# Antibody Fv variants against a Streptomyces DUF5133 domain-containing protein

Target sequence: MLVPDPKVVRQLLTRYATLRIAHAEQETPQTARGLTEVSDALCTLMGESRILDAITAADEVLLAASRTARARTGRVPDTGEEHSLSLAV

Starting Fv, numbered sequentially along each chain: VH: QVQLVQSEAEVKKPGSSVKVSCKASGGSSSDYGISWVRQAPGQGLEWMGGISMSSGTTNYAQKFQGRVTITADKSTSTAYMELSSLRSEDTAVYYCARGFPLYGGEPWGGMLYWGQGTLVTVSS VL: DIQMTQSPSSLSASVGDRVTITCRASQSITILLNWYQQKPGKAPKLLIYAASILFSGVPSRFSGSGSGTDFTLTISSLQPEDFATYYCQQGRGLPLTFGQGTKVEIK

All structures and changes in binding were predicted by computation, and none was confirmed experimentally.

## CDR loops along the target helices

Round 1 combined heavy-chain G104M with light-chain I53Q and R92I, and was computed to be unfavorable. Light-chain Arg92 had formed a salt bridge with target Asp59, light-chain Ile53 had packed against target Thr14, and heavy-chain Gly104 had grazed target Ile55. Isoleucine cannot replace that charge pair, but the variant had no reliable pose, and the cause remained open.

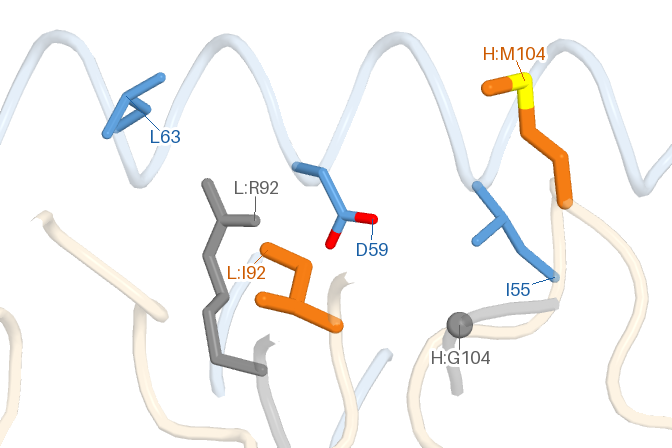
Light-chain R92I and heavy-chain G104M near target Ile55, Asp59 and Leu63, with old side chains gray, new ones orange and target residues blue. The close-ups each come from a single predicted structure, whose polar contacts are dashed; the text counts only contacts that most of the models share.

In round 2, heavy-chain S30W and light-chain T30K weakened the modelled interaction. Both original hydroxyl residues had hydrogen-bonded to target acids, the serine to Glu27 and the threonine to Asp59, with the threonine also lying against target Leu62 and Leu63. Larger side chains may have fitted poorly, although no dependable pose emerged to show this.

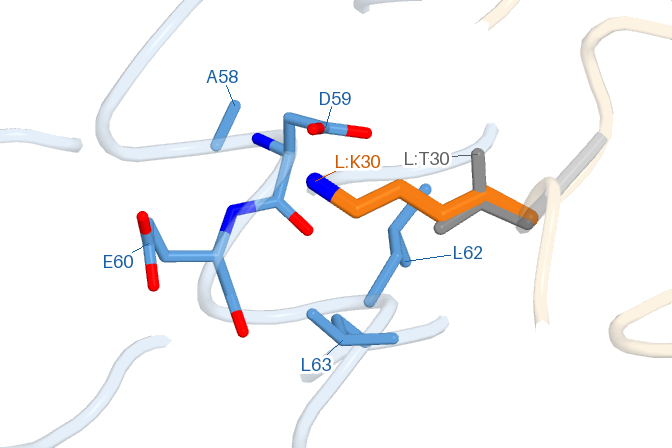
Light-chain T30K, laid onto the earlier design's pose, near target Asp59, Leu62 and Leu63.

Round 3 paired heavy-chain G99A with light-chain F55Y, was predicted to be helpful, and replaced the starting design as the incumbent. In CDR-L2, Phe55 had rested on target Ile21 and Glu25. Tyrosine kept the Glu25 packing and added a hydrogen bond to it, while light-chain Ile31 gained contact with target Leu62. Heavy-chain position 99 made no lasting contact in either form. The new hydroxyl was a plausible source of the gain, but was not tested alone.

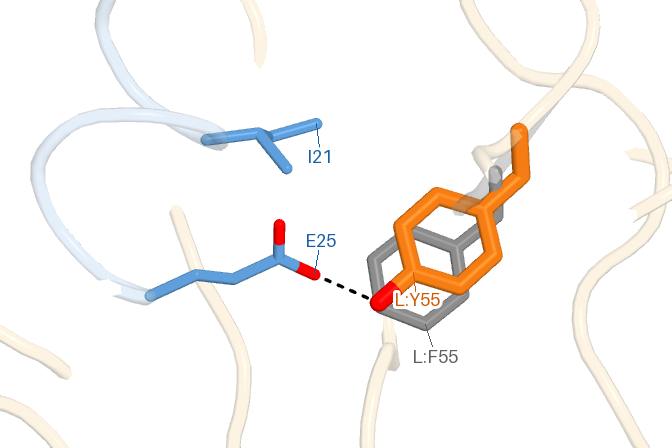
Light-chain F55Y beside target Ile21 and Glu25.

## CDR-H3 and neighboring loops

Heavy-chain E106A, in round 4, was computed to be favorable and was carried forward. The CDR-H3 glutamate had lacked a stable partner, and alanine only brushed Ser86 and Ala88 in the target's C-terminal tail. Removing an unpaired charge may have made it easier for loop and tail to approach each other.

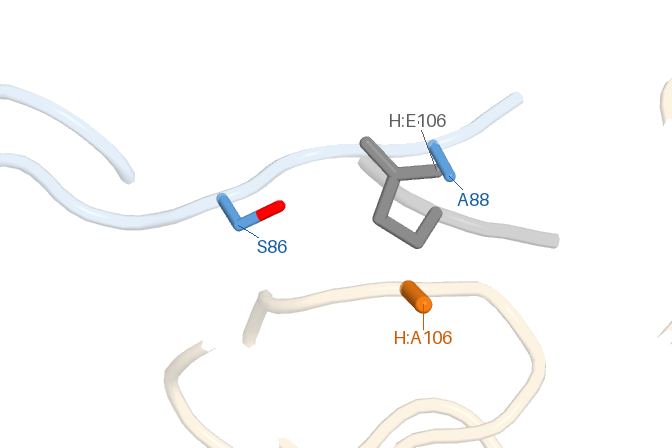
Heavy-chain E106A near target Ser86 and Ala88.

Round 5 introduced heavy-chain S55I and Y103D with light-chain L94D, and the modelled interaction became much weaker. Heavy-chain Tyr103 had packed among target Leu13, Tyr16, Ile55 and Asp59 and hydrogen-bonded to the last, whereas the other mutated positions had no persistent contacts. Aspartate would remove the ring and bring a negative charge toward an acid. This was a likely liability, though the combined variant could not be placed reliably.

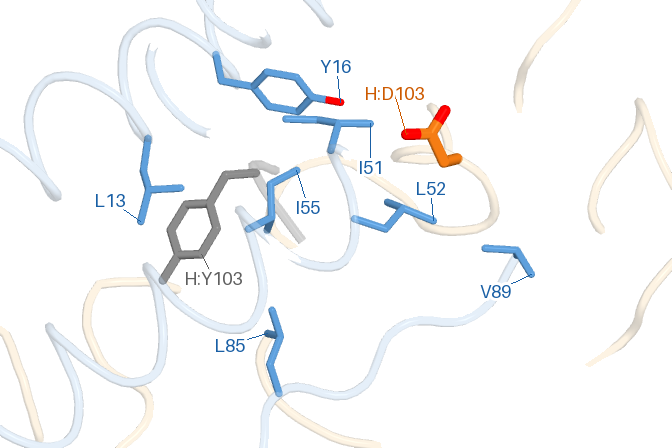
Heavy-chain Y103D, laid onto the earlier design's pose, near target Leu13, Tyr16 and Ile55.

Round 6 tested heavy-chain P101N alone, which was predicted to be very harmful. Proline had only skimmed target Arg20, and asparagine made similarly faint contact with target Arg20, Ser86 and Leu87. Heavy-chain Ser28 lost its packing on target Glu27, and light-chain Tyr49 its hydrogen bond to target Thr18. In this background, the loop may have given up proline's rigidity without a compensating bond.

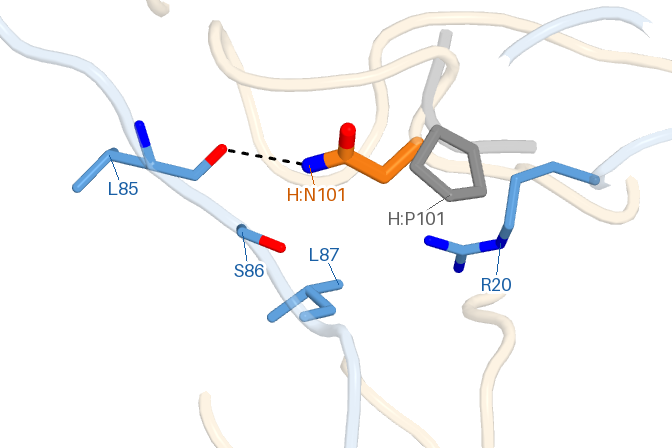
Heavy-chain P101N near target Arg20, Ser86 and Leu87.

For round 7, heavy-chain G105T with light-chain Y55H and R92F was computed to be strongly unfavorable. Heavy-chain Gly105 had shared a backbone hydrogen bond with target Ser86, and light-chain Tyr55 had bonded to target Glu25. Light-chain Arg92 had linked target Asp59 to the tail at His83 and Leu85. Phenylalanine cannot make its polar bonds, histidine has less reach than tyrosine, and threonine restricts the backbone. Without a credible pose, these possibilities could not be separated.

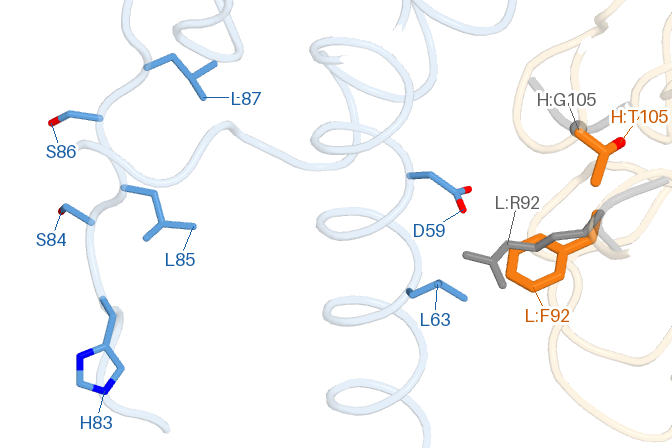
Light-chain R92F and heavy-chain G105T near target Asp59, His83, Leu85 and Ser86.

## CDR-H1, CDR-L1 and the start of CDR-H3

In round 8, heavy-chain G27R and D31Q greatly weakened the modelled interaction. Gly27 had lain loosely by target Ala24 and Glu25, and arginine merely grazed target Gln26 and Glu27. Heavy-chain Gln31 reached target Val89, where aspartate had held no contact. Heavy-chain Ser28, however, lost its hydrogen bonds to target Ala24 and Glu27, suggesting that CDR-H1 had moved with little in return.

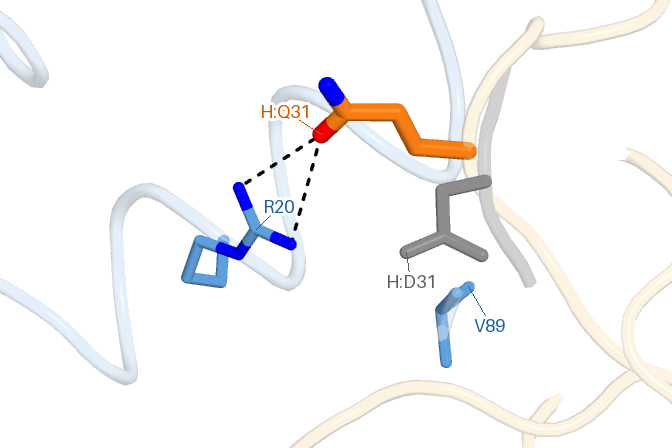
Heavy-chain D31Q near target Arg20 and Val89.

Round 9, heavy-chain P101Q with light-chain S28R, was predicted to be highly harmful. The backbone of heavy-chain Gln101 bonded to target Arg20, which proline had hardly reached. Light-chain position 28 exchanged packing on target Glu82 for a glancing contact with target Leu63. The pose shifted, and heavy-chain Arg98 bonded to the backbone of target Ala24 while heavy-chain Ser28 released target Ala24 and Glu27. The new bonds apparently did not offset the rearrangement.

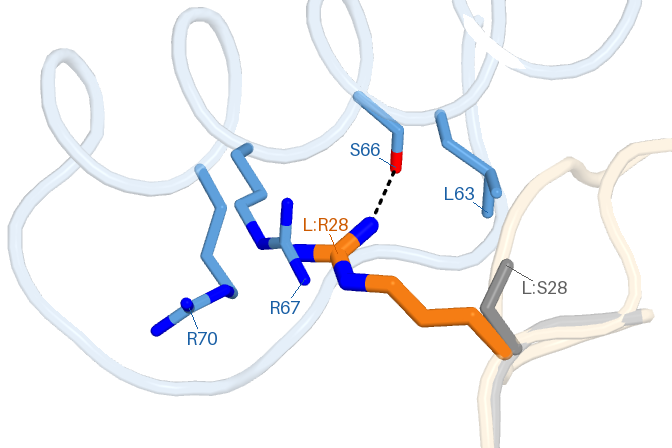
Light-chain S28R near target Leu63, Ser66, Arg67 and Arg70, with the old binder laid onto the new pose.

Heavy-chain F100P was computed to be very unfavorable in round 10. Phe100 had no consistent target contact in the incumbent, and the variant gave no trustworthy pose, so contacts did not explain the result. A second proline beside heavy-chain Pro101 may have distorted CDR-H3.

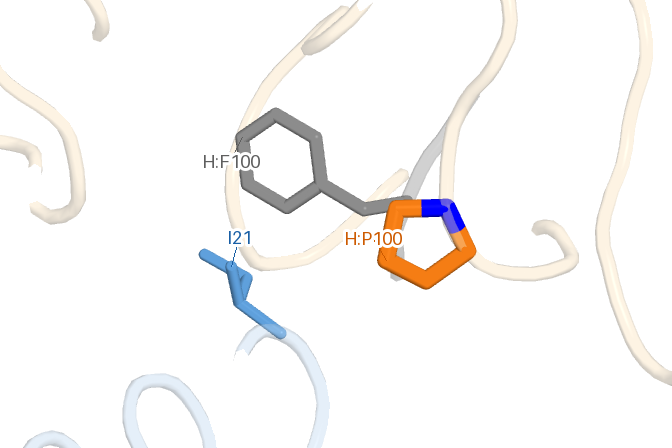
Heavy-chain F100P, laid onto the earlier design's pose, near target Ile21.

## CDR-H3 between the helices and the tail

With heavy-chain P107F in round 11, the modelled interaction got weaker. Proline had packed on target Ala88, but phenylalanine found no stable partner, and heavy-chain Tyr103 lost its hold on target Asp59. The large ring may have been hard to accommodate beside the tail.

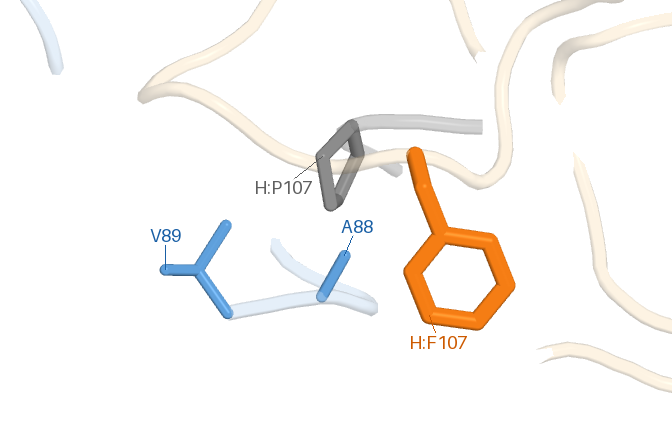
Heavy-chain P107F near target Ala88 and Val89.

Round 12 tested heavy-chain G110V, which was predicted to be helpful and became the incumbent. Glycine had made no sustained contact, and valine just reached target Ile21. Heavy-chain Ser30 gained packing on target Ala24, light-chain Ile53 on target Thr18, and light-chain Ser28 bonded to target Ser66. Valine may have steadied the loop. Heavy-chain Ser28 again lost target Ala24 and Glu27, so that loss alone probably did not explain rounds 8 and 9.

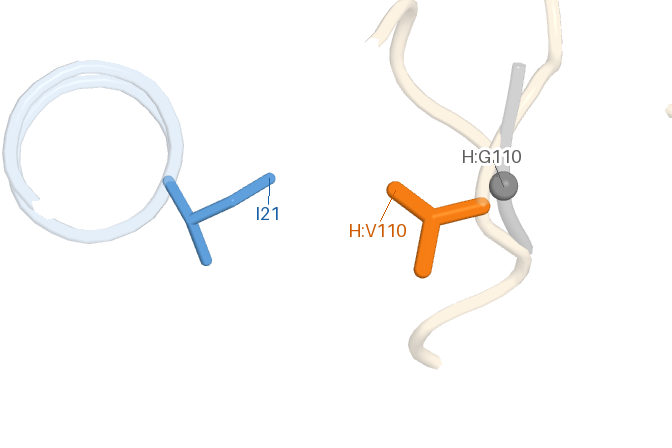
Heavy-chain G110V near target Ile21.

Round 13 brought together heavy-chain G104N and Y113I and light-chain I31T, and was computed to be markedly unfavorable. Heavy-chain Asn104 bonded to target Thr56, where glycine had only brushed target Ile55. However, heavy-chain position 113 lost its hydrogen bond and packing with target Glu25, and light-chain position 31 traded packing on target Arg10 and Leu62 for faint contact with target Asp59. The pose shifted, and heavy-chain Tyr103 left target Asp59. Shortening well-seated side chains probably outweighed the new contacts.

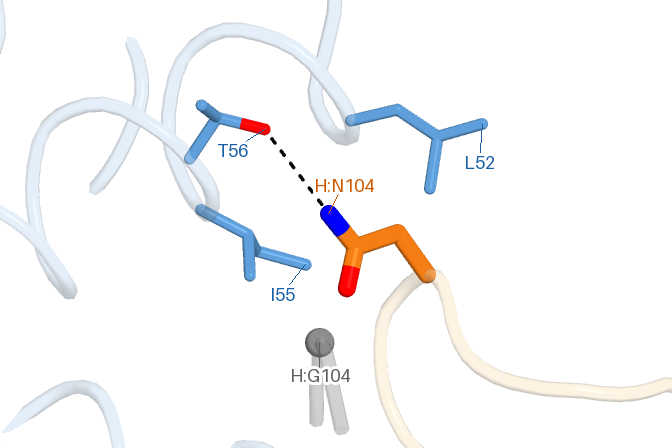
Heavy-chain G104N near target Leu52, Ile55 and Thr56.

In round 14, heavy-chain P101N, P107A and G109R strengthened the modelled interaction and were all retained. Asn101 now hydrogen-bonded to target Arg20. Heavy-chain positions 107 and 109 had lacked steady contacts, but alanine packed on target Leu87, while arginine lay along target Leu85 and bonded to the backbone of target Ser86. Heavy-chain Leu102 gained target Ala17 and Ile21, and heavy-chain Tyr103 exchanged target Tyr16 and Asp59 for Leu85. The contrast with round 6 suggested that the effect of Asn101 depended on the surrounding loop, although no mutation could be credited individually.

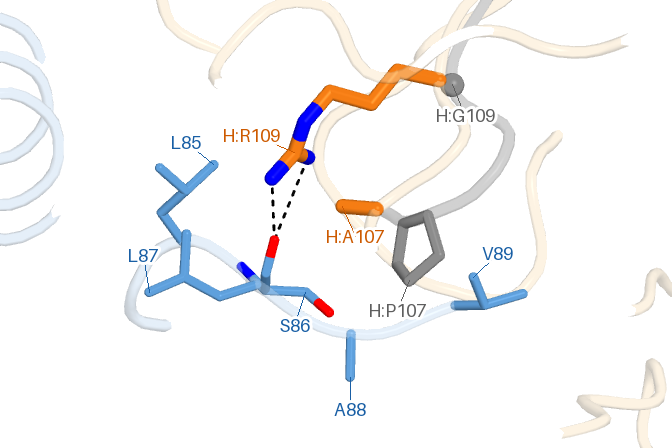
Heavy-chain P107A and G109R near target Leu85, Ser86 and Leu87, with the old binder laid onto the new pose.

Round 15 combined heavy-chain F100V with light-chain G91N and was predicted to be harmless but no improvement, so the incumbent stayed. Heavy-chain Phe100 by then packed on target Arg20, Ile21 and Ala24, and valine kept the latter two. Light-chain position 91 remained without a stable partner. Heavy-chain Asn101 switched to bonding target Arg20 through its backbone, and modest gains and losses elsewhere seemed to balance.

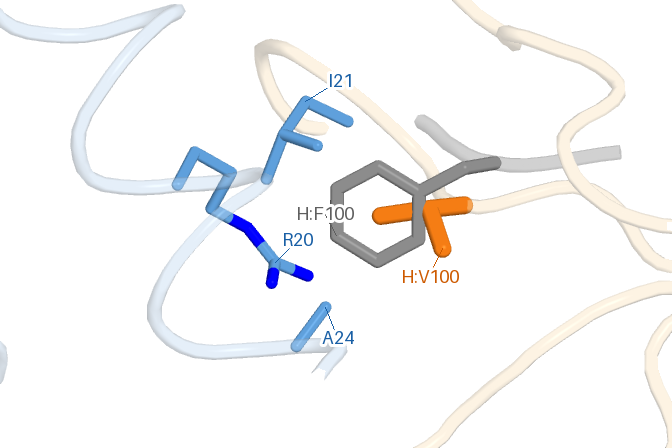
Heavy-chain F100V, from the paired variant, near target Arg20, Ile21 and Ala24.

Heavy-chain F100V alone, in round 16, was computed to be neutral and was not adopted. Valine retained only target Ile21, but light-chain Tyr55 also packed there, and light-chain Arg92 gained a backbone bond with target Ser86. An aromatic ring therefore appeared dispensable at heavy-chain position 100.

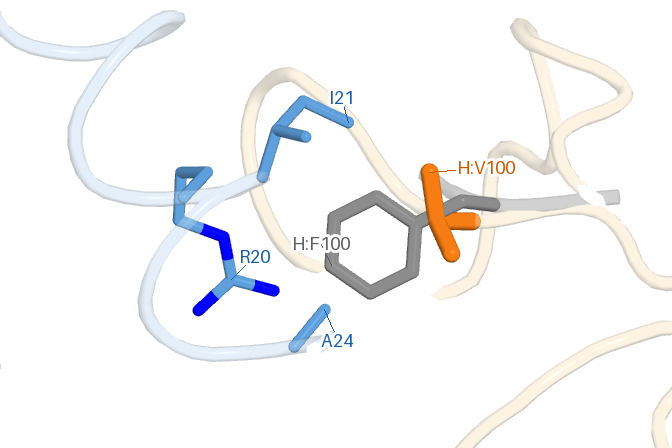
Heavy-chain F100V alone near target Arg20, Ile21 and Ala24.

## The whole interface

The round 14 design was the best overall, with a confidently modelled interface far stronger than the starting one by prediction. It carried heavy-chain G99A, P101N, E106A, P107A, G109R and G110V, and light-chain F55Y.

Final sequence: VH: QVQLVQSEAEVKKPGSSVKVSCKASGGSSSDYGISWVRQAPGQGLEWMGGISMSSGTTNYAQKFQGRVTITADKSTSTAYMELSSLRSEDTAVYYCARAFNLYGGAAWRVMLYWGQGTLVTVSS VL: DIQMTQSPSSLSASVGDRVTITCRASQSITILLNWYQQKPGKAPKLLIYAASILYSGVPSRFSGSGSGTDFTLTISSLQPEDFATYYCQQGRGLPLTFGQGTKVEIK

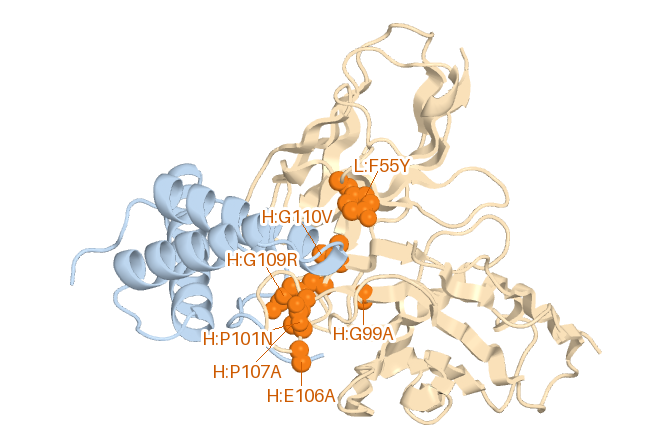
The final complex, with the target pale blue, the binder pale orange and side chains that differ from the start as orange spheres.

The predictions favored nonpolar cover for target Ala17, Ile21 and Ala24 from heavy-chain Phe100 and Leu102, with valine tolerated at 100, and an aromatic heavy-chain Tyr103 against target Leu13, Ile55 and Leu85. Target acids were met by hydrogen-bond donors: heavy-chain Tyr113 and light-chain Tyr55 at Glu25, and light-chain Thr30 and Arg92 at Asp59. Light-chain Ile31 covered target Arg10 and Leu62. Evidence for several of these positions came only from combined mutations.

Toward the target's tail, the preferred CDR-H3 had small residues at heavy-chain 106 and 107 and arginine at 109, supported by valine at 110. The predictions argued against heavy-chain proline at 100, glutamate at 106 and phenylalanine at 107, and against replacing Pro101 without accompanying loop changes. They also disfavored combinations that removed the binder's partners for target Glu25 or the light-chain partners for target Asp59.